# Notebook: a minibinder against a cyclophilin TM1367-like domain

## The surface under the binder

The target was the cyclophilin TM1367-like domain-containing protein from Thermocladium, possibly one domain of a longer chain. The starting binder, an 86-residue minibinder, lay across target strands with a greasy centre: I40, A42, I47 and I71, with P49 beside them. Polar and charged groups broke up that surface, among them the acid E45, the amide Q76 and the base K75. Every structure here was modelled, and every shift in binding is a computed estimate, not a measurement.

Target sequence: MKLILKFKDGTMVEVKVETSSSPVTVSKLIAAAPLNSSMIRAGPEAIIPLDLGVGPETFRTFARRGEVIYIPKSKQLIIAINNVDLGDRVNPIGFLLGDPDKLRPGPITIQRGD

Starting binder sequence: QKIFITAPPSGKGFAAFFARFIDEDGKEKKIRGSIKLKPDEEESEEEIIEKIKEKVLEEVKKKDEEYPADVATLLREKKVEFEIIR

In silico complex, binder last:
């Protein structure tokens, strides 16, 4: 299962979705797609606001470079540009297929791939 | 006390922010969050920034209620300045 992140300039990156860690979060995200949001870069994090209405599904609090995770407390989808301690419980969603350094701030669309 | 806010160019529906400040002990504190935007109306950058400031102060207050006499209490009682990082 894949999701597609589409940036304003028309470039696209894919996310390989892993359902084992956060099945409720993944289900909600897939059902909400296609959706529009915005992305900011803050050091090792690309941050996308998104309210999925889910609670924590794991006890993990960190992410590895290229991972896509959701933080229920702050209602944010995060792509780890580098390894990072997030300080809050995360719901792992999957991995970016591509270079996290190529993510573009600004308007973003998340849609289903496959 | 100065709070540094990284905020996006606006999209529709939501805006993310990342706020940080240095407490009295020299430790960096981080506040992440998002705000909802009017879906059928484009808000000005200034309006979005003001909403983010309000949300940041709300989150600082919540942290203070967990730990009395915390850095968050000092921020609430002092004049707070914001610096927006684009």
């Amino acid at each position: 299962m894949k999701l597609i992140l589409k940036f304003k300039d028309g470039t696209m990156v894919e996310v390989k979705v892993e359902t084992s860690s956060s099945p409720v979060t993944v289900s909600k995200l897939i059902a909400a797609a296609p959706l529009n949001s915005s992305m900011i870069r803050a050091g090792p994090e690309a941050i996308i606001p998104l309210d999925l209405g889910v609670g924590p599904e794991t006890f993990r609090t960190f992410a590895r470079r290229g991972e896509v995770i959701y933080i229920p407390k702050s209602k944010q989808l995060i792509i780890a540009i580098n390894n990072v301690d997030l300080g809050d419980r995360v719901n792992p969603i999957g991995f970016l297929l591509g270079d996290p350094d190529k993510l573009r701030p600004g308007p973003i669309t998340i849609q289903r791939g496959d | 006390q100065k709070i540094f806010i990284t905020a996006p160019p606006s999209g529709k529906g939501f805006a993310a922010f990342f706020a940080r400040f240095i407490d009295e002990d020299g430790k960096e504190k981080k506040i992440r969050g998002s705000i909802k935007l009017k879906p059928d109306e484009e808000e000005s950058e200034e309006e979005i920034i003001e909403k983010i400031k309000e949300k940041v102060l709300e989150e600082v207050k919540k942290k203070d209620e967990e730990y009395p006499a915390d850095v968050a209490t000092l921020l609430r009682e002092k004049k707070v300045e914001f610096e927006i990082i684009r």

In the starting model, the binder's T6 and P8 packed against target I40, F14 against P49 and D51, and F18 against A42 and I47. R32 paired its charge with E45 and lay against I71. Each mutant below was built on the incumbent, the best design so far.

## R32 and the target's E45

The first mutant was R32N. R32 sits on the binder's strand 3, where it formed a salt bridge with target E45 and packed on I71. After the replacement, the predicted affinity for the target was lower, and the starting design remained the incumbent. The model gave no trustworthy placement for N32, so its contacts can't be read. Asparagine is shorter and uncharged, so the likely loss is the ionic partner for E45.

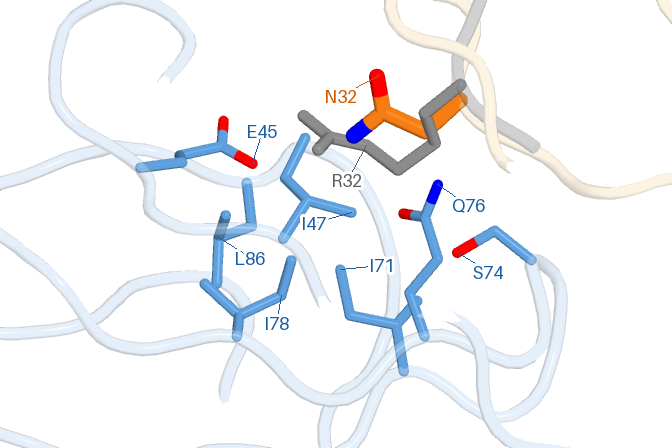
R32N in close-up, with the old side chain gray, the new one orange and target residues including E45, I71 and Q76 blue. In every panel, a dashed line is a polar contact in that particular model; the description keeps to bonds found in a majority of the models.

The same position was then changed to an aromatic, R32Y, putting the salt bridge with E45 and the packing on I71 at stake again. In silico, this replacement should lower affinity for the target, and the incumbent stayed. Y32 had no reliable pose either. Tyrosine brings size and a ring but no positive charge, which probably leaves E45 unanswered.

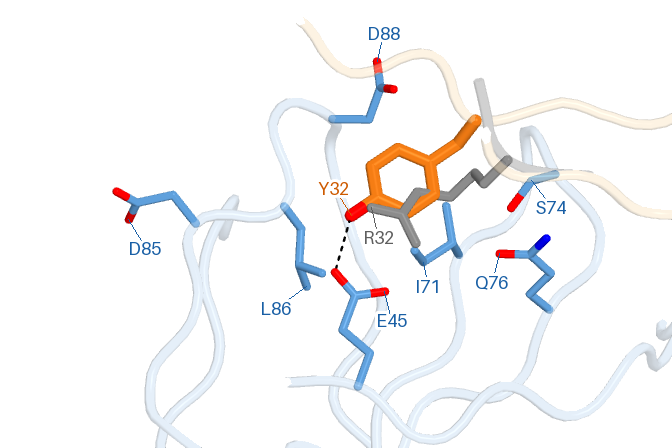
R32Y in close-up, with target residues including E45, I71, Q76 and D88.

## Strands 2 and 3 over P49 and Q76

The next mutant joined A15R + S34R. A15, on strand 2, had no steady contact with the target; S34, on strand 3, only grazed target S74 and K75. Relative to the running best, the pair was predicted to weaken the association with the target, so it was set aside. Neither arginine could be placed with confidence. One possible reason is that R34 brought positive charge towards the target's K75, but the two replacements were not separated.

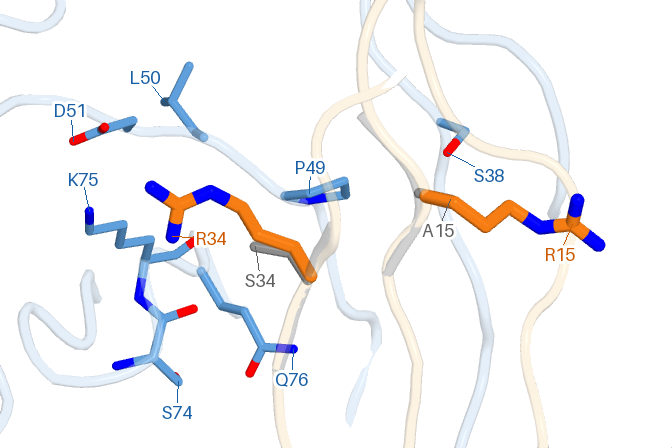
S34R and A15R laid onto the earlier design's pose, with target residues including P49, D51, S74 and K75.

K12Q + A16K followed. K12, in the loop before strand 2, had no steady target contact, while A16, on strand 2, lightly touched target P49 and Q76. Following these replacements, the binder is expected to bind the target less tightly; the incumbent was kept. The interface could not be modelled reliably. A charged lysine is a poor match for apolar P49, which may have contributed, though K12Q changed alongside it.

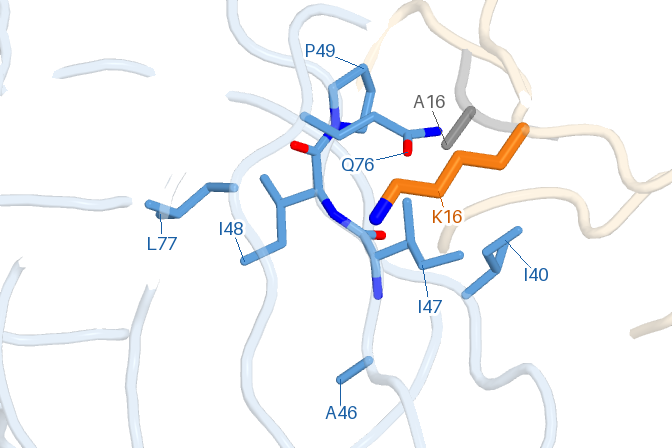
A16K laid onto the earlier design's pose, with target residues including I47, P49 and Q76.

A15T + G33Y came next. A15 again had no steady contact to lose, and G33, on strand 3, made slight contact with target S74. Computed scoring of the pair against the target placed it below the running best, and it was not carried forward. No dependable pose came back for either residue. Tyrosine puts a large ring where glycine had no side chain, so crowding is a plausible cause, with A15T's share unknown.

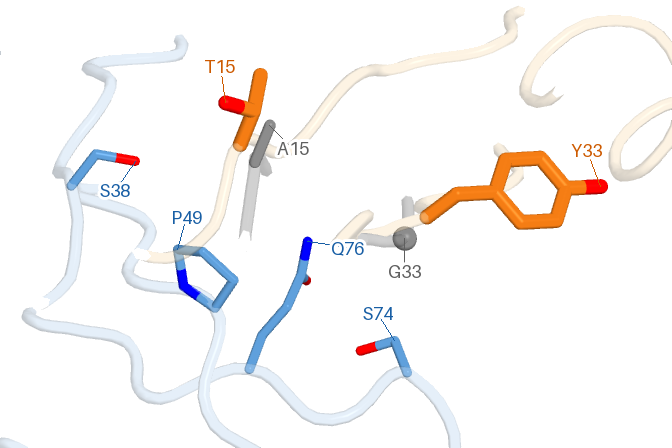
G33Y and A15T laid onto the earlier design's pose, with target residues S38, P49, S74 and Q76.

The next mutant carried A7G + F18I. A7, in the loop after strand 1, had no steady contact; F18, on strand 2, packed on target A42 and I47. Modelled in complex with the target, this mutant was seemingly no different as a binder, and the incumbent stayed. I18 kept I47 but lost A42, G7 brushed I40, and neighbouring P8 let go of I40. Isoleucine is still greasy, which may be why the exchange was tolerated.

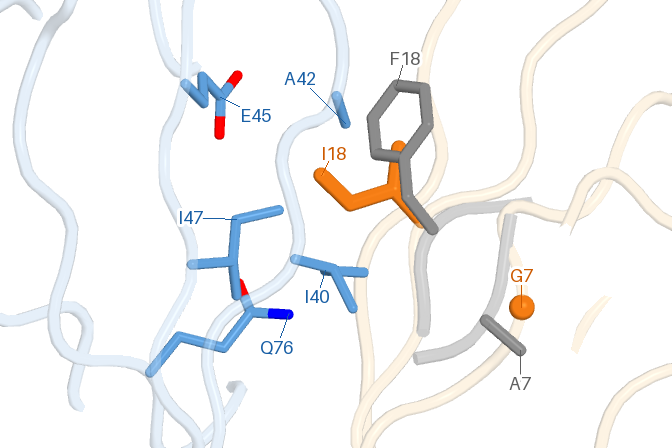
F18I and A7G in close-up, with target residues I40, A42, E45, I47 and Q76.

A16L + R32Q was then tried. A16 lightly touched target P49 and Q76, and R32 held its salt bridge with E45 and its packing on I71. After both replacements, the predicted affinity for the target was lower, leaving the incumbent in place. The contacts of L16 and Q32 could not be resolved. Glutamine is polar but neutral, so losing the charge opposite E45 is again a likely factor; L16 cannot be judged separately.

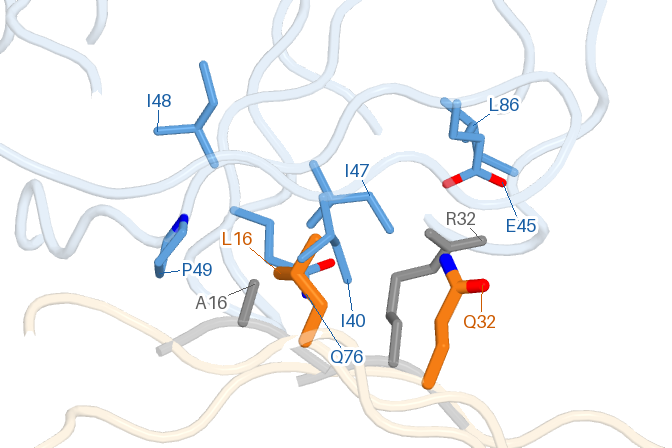
R32Q and A16L laid onto the earlier design's pose, with target residues including E45, I47, P49 and Q76.

## The loop before strand 2

G11P changed a loop residue of the binder that had no steady contact with the target. In silico, this replacement should raise affinity for the target by a large margin, and G11P became the new incumbent. P11 packed on target S37 and P49. Nearby, S10 gained packing on P49, and I85, on strand 4, gained packing on I40. Proline offers an apolar ring where glycine has no side chain, which probably suits P49.

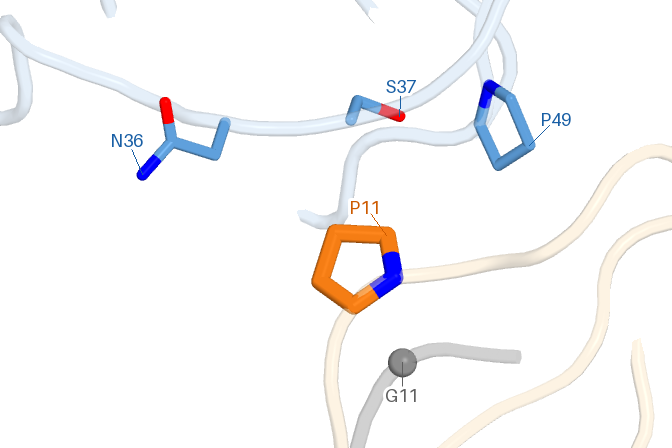
G11P in its new pose with the old binder laid over it, and target residues N36, S37 and P49.

## Strand 2 and its neighbour, from I47 to Q76

On that background, A16V + F18L altered two strand 2 residues. A16 now packed on target Q76, and F18 on E45 and I47. Relative to the running best, the pair was predicted to strengthen the association with the target, and both replacements were carried forward. V16 reached P49, K75 and Q76, while L18 kept I47. K30 gained a salt bridge with E45, although S10, P11 and I85 each gave up a contact. The modest extra bulk of valine may help cover P49, but the gain belongs to the pair.

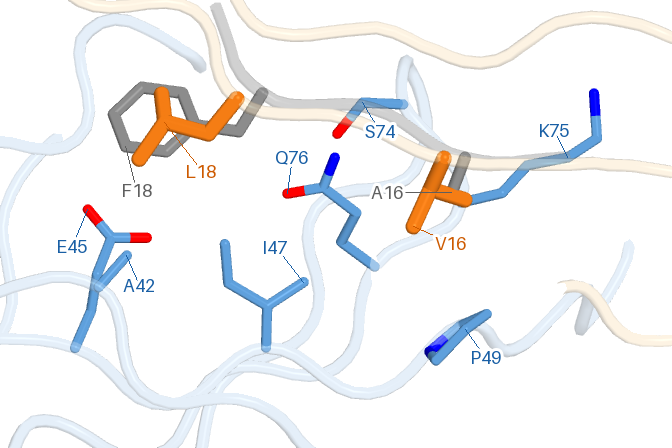
A16V and F18L in close-up, with target residues including E45, I47, P49, K75 and Q76.

F17I + G33F tested two residues whose backbones each hydrogen-bonded to target Q76, F17 from strand 2 and G33 from strand 3. Following these replacements, the binder is expected to bind the target much less tightly, so the incumbent stood. No credible pose was returned. Backbone bonds do not depend directly on the side chain, so the contacts alone do not explain the drop; the bulk of F33 in place of glycine is one suspect.

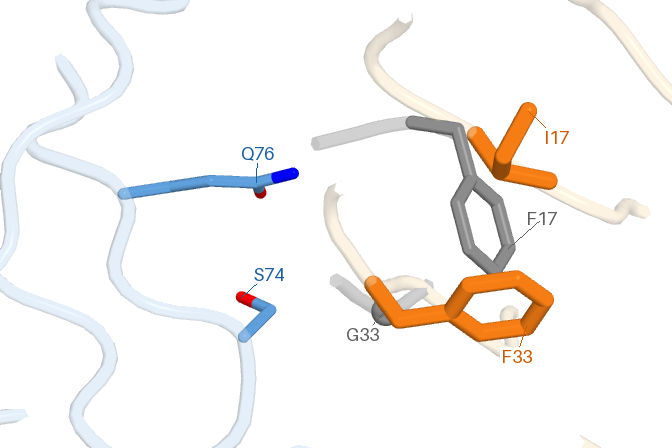
F17I and G33F in close-up, with target residues S74 and Q76.

R32A + R86L removed two arginines. In the incumbent, R32 paired with target E45, packed on I71, S74 and Q76, and hydrogen-bonded to Q76; R86, near the end of the chain, hardly met I40. Computed scoring of this mutant placed it far below the running best, and the incumbent stayed. Neither new residue could be located reliably. Alanine has neither the charge nor the length of arginine, so R32A is the likelier source of the loss, though that was not isolated.

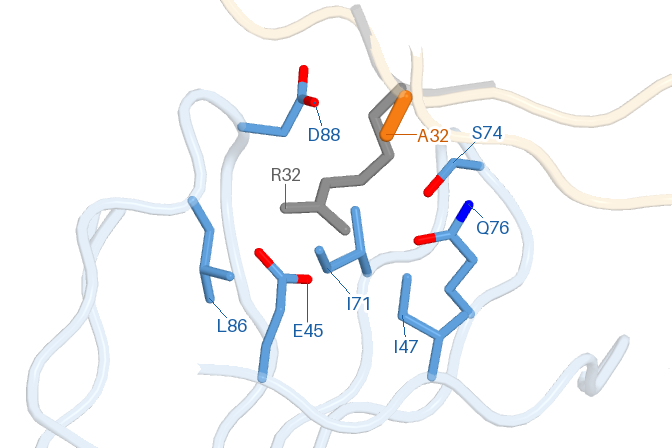
R32A laid onto the earlier design's pose, with target residues including E45, I71, S74 and Q76.

V16F was a single replacement at the strand 2 position that packed on target P49, K75 and Q76. Modelled in complex with the target, it was seemingly a much weaker binder, and V16 was retained. The position of F16 could not be trusted. Phenylalanine is also apolar, so size looks a likelier problem than polarity.

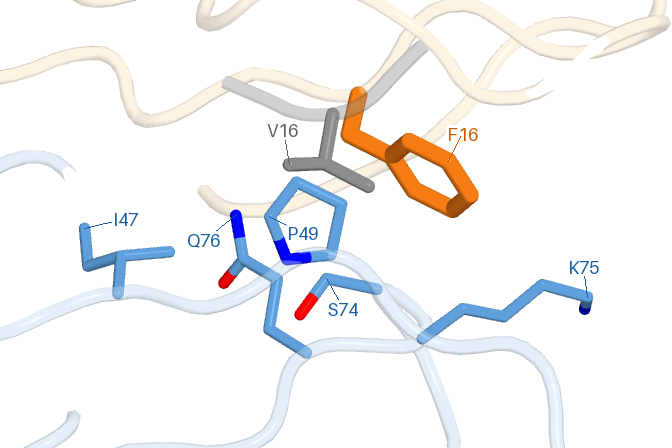
V16F in close-up, with target residues I47, P49, S74, K75 and Q76.

## Strand 1, the loop and K30

T6A + P9L moved to the start of the chain. T6, on strand 1, packed on target I40 and A42; P9, in the loop, packed on S38 and hydrogen-bonded to it through its backbone. After both replacements, the predicted affinity for the target was about the same, and the incumbent was not replaced. A6 packed on I40 and P49, and L9 on S37 and P107. L18, E83 and I85 gained contacts, while P11, F14 and S34 lost some. Gains and losses may simply have balanced.

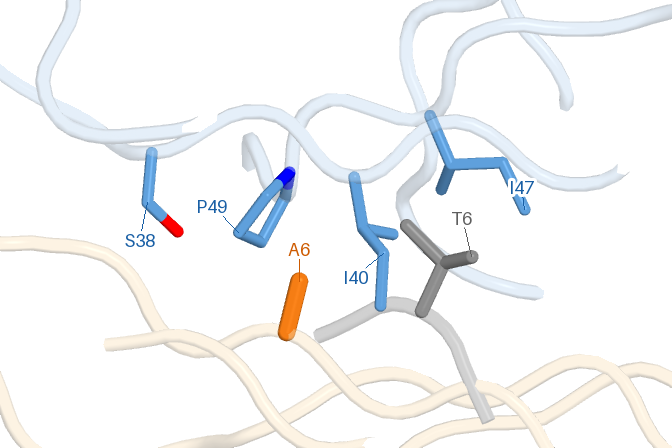
T6A in its new pose with the old binder laid over it, and target residues S38, I40, I47 and P49.

P11F + V16Y placed a ring at each of two sites. P11 packed on target P49, and V16 on P49, K75 and Q76. In silico, the pair should lower affinity for the target severely, and it was dropped. No usable pose emerged. V16F alone had already been costly, so an oversized ring at position 16 is a reasonable suspicion; P11F remains unjudged.

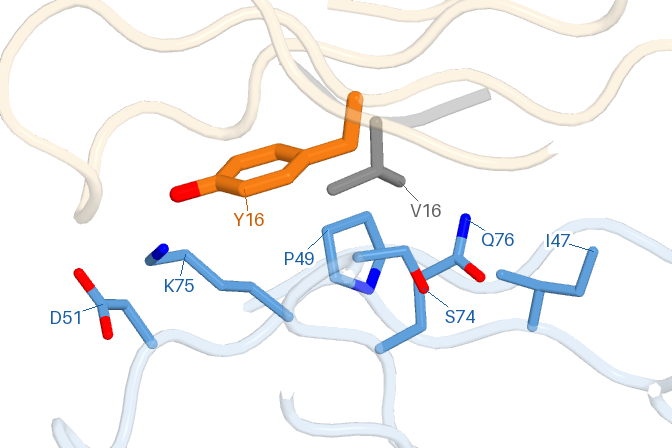
V16Y in close-up, with target residues including P49, D51, K75 and Q76.

P9S + K30I changed the loop and strand 3 together. P9 packed on target S38 and bonded to it through its backbone; K30 formed a salt bridge with E45 and a side-chain hydrogen bond to the backbone of D85. Relative to the running best, the pair was predicted to weaken the association with the target, and the incumbent was kept. S9 retained the backbone bond but not the packing, and I30 only skimmed D85, L86 and G87. P11 also lost P49, and F14 lost K75. Isoleucine cannot pair its charge with E45, a probable part of the cost.

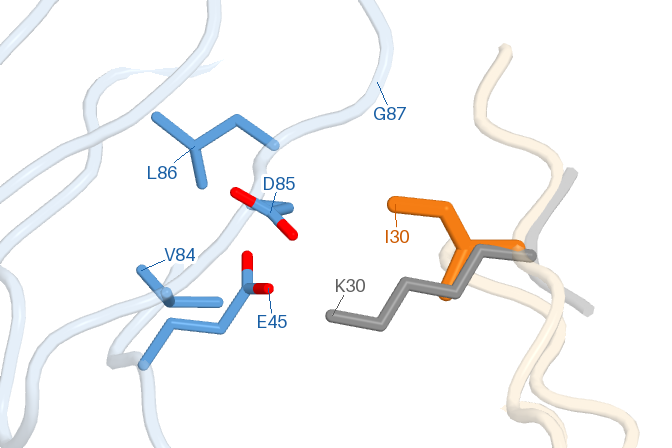
K30I in close-up, with target residues E45, V84, D85, L86 and G87.

R32N was then repeated on the improved background, where R32 held E45 by a salt bridge, Q76 by a hydrogen bond, and packed on I71, S74 and Q76. Following this replacement, the binder is expected to bind the target much less tightly, and R32 stayed. N32 again had no dependable placement. The likely reason is unchanged: asparagine is too short and carries no charge for E45.

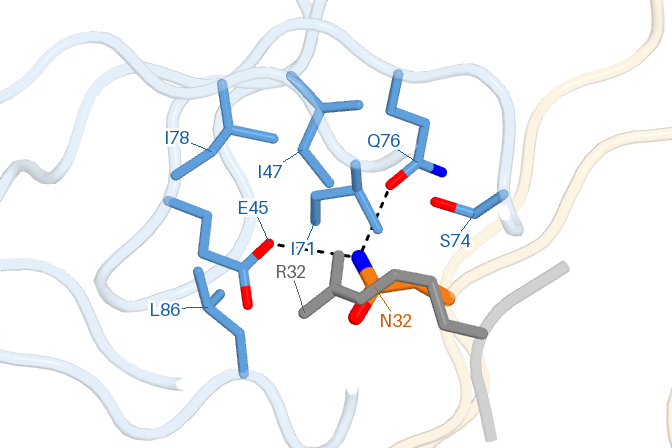
R32N in close-up on the later design, with target residues including E45, I71, S74 and Q76.

## Around I40, P49 and D51

T6A + F14L paired strand 1 with the start of strand 2. T6 packed on target I40 and A42, and F14 on P49, L50, D51 and K75. Computed scoring placed this mutant above the running best, and both replacements entered the incumbent. L14 kept all of F14's partners, and A6 packed on I40 and P49. F4 gained I40 and A42; P8 exchanged I40 for S37, and P9 lost its contacts with S38. The new packing by F4 may have helped, but neither replacement can claim the gain alone.

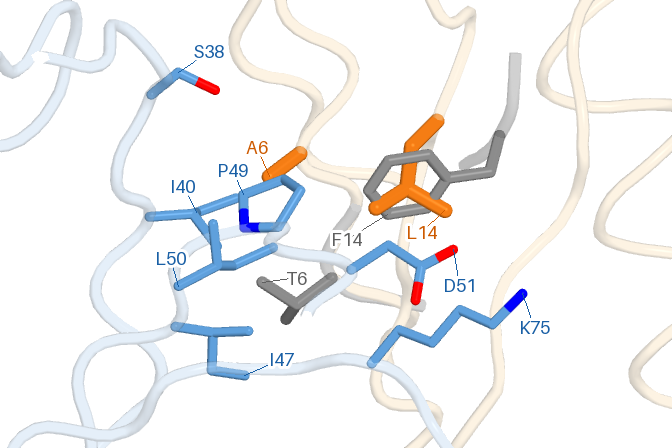
F14L and T6A in close-up, with target residues including I40, P49, L50, D51 and K75.

K63R exchanged one base for another in a binder loop, where K63 sat near the like-charged K73 of the target. Modelled in complex with the target, the mutant was seemingly a weaker binder, and K63 was kept. R63 remained close to K73, and P8 lost its packing on S38. Since both residues are positive, charge does not account for the difference, and the contacts offer little more.

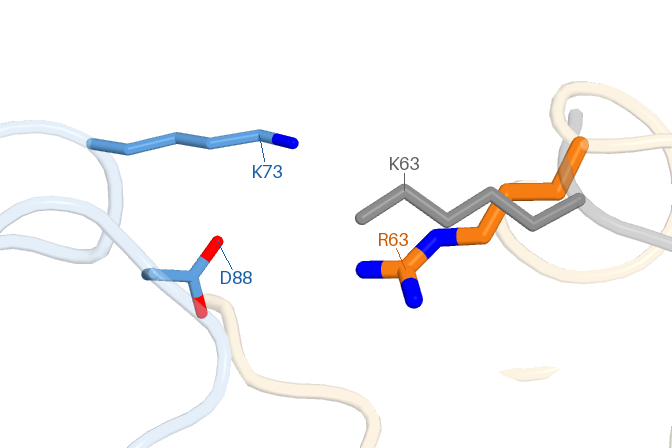
K63R in close-up, with target residues K73 and D88.

P8A trimmed the loop proline that packed on target S37, S38 and P49. After this replacement, the predicted affinity for the target was lower, so P8 remained. A8 packed on I40 and P49, and P9 regained its backbone bond to S38. S10 picked up P49 and P11 picked up N36, but F4 lost I40 and A42, and A6 lost P49. Alanine has less apolar surface than proline, which may explain some of the loss.

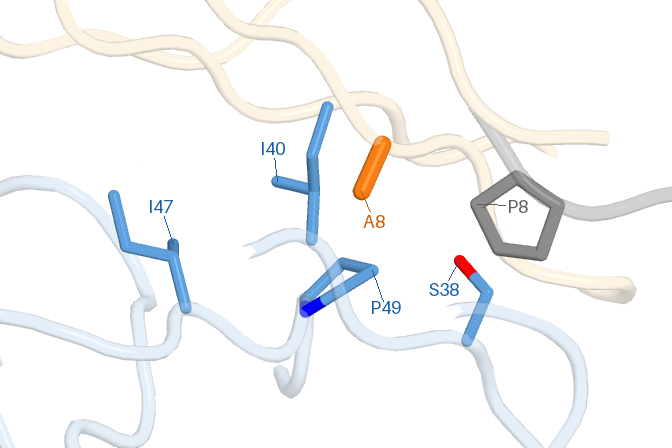
P8A in its new pose with the old binder laid over it, and target residues S38, I40, I47 and P49.

The best design overall was therefore the incumbent carrying T6A + G11P + F14L + A16V + F18L, predicted to bind far better than the start.

Final binder sequence: QKIFIAAPPSPKGLAVFLARFIDEDGKEKKIRGSIKLKPDEEESEEEIIEKIKEKVLEEVKKKDEEYPADVATLLREKKVEFEIIR

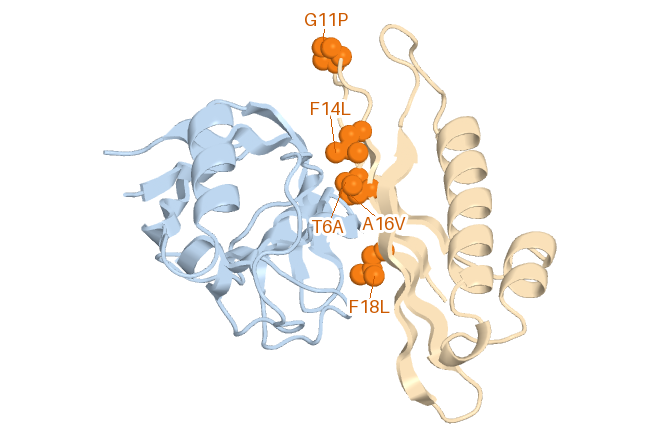
The whole final complex, target pale blue and binder pale orange, with the side chains that differ from the start as orange spheres.

## What this target wants from a binder

The predictions favor a long, positively charged side chain opposite the target's E45. Arginine at position 32 is the clearest case: in the final model it pairs with E45, packs on I71, and hydrogen-bonds to Q76 and to the backbone of L86. Asparagine alone fell short on two backgrounds, tyrosine alone fell short on one, and the mutants containing glutamine or alanine there also lost ground. K30 adds a second positive partner for E45, though its replacement was tested only together with P9S.

Around I40, A42, I47 and P49, the predictions favor compact apolar side chains. P11 has the strongest support, having been tested alone with a large predicted gain, and P8 was preferred to alanine. A6, L14, V16 and L18 belong to the best design, but they arrived in pairs, so their separate worth is unsettled. At position 16, valine fits the evidence best: phenylalanine alone was much worse, and the mutants containing lysine, leucine or tyrosine also declined.

F17 and G33 reach Q76 through their backbones. Large rings at position 33 are best avoided, with the caution that both were tested alongside other changes. Extra positive charge near K75 also looks unwise, though it too was tried only in a pair. K63 still sits near the like-charged K73; arginine did not help there, and a neutral or acidic residue remains untested.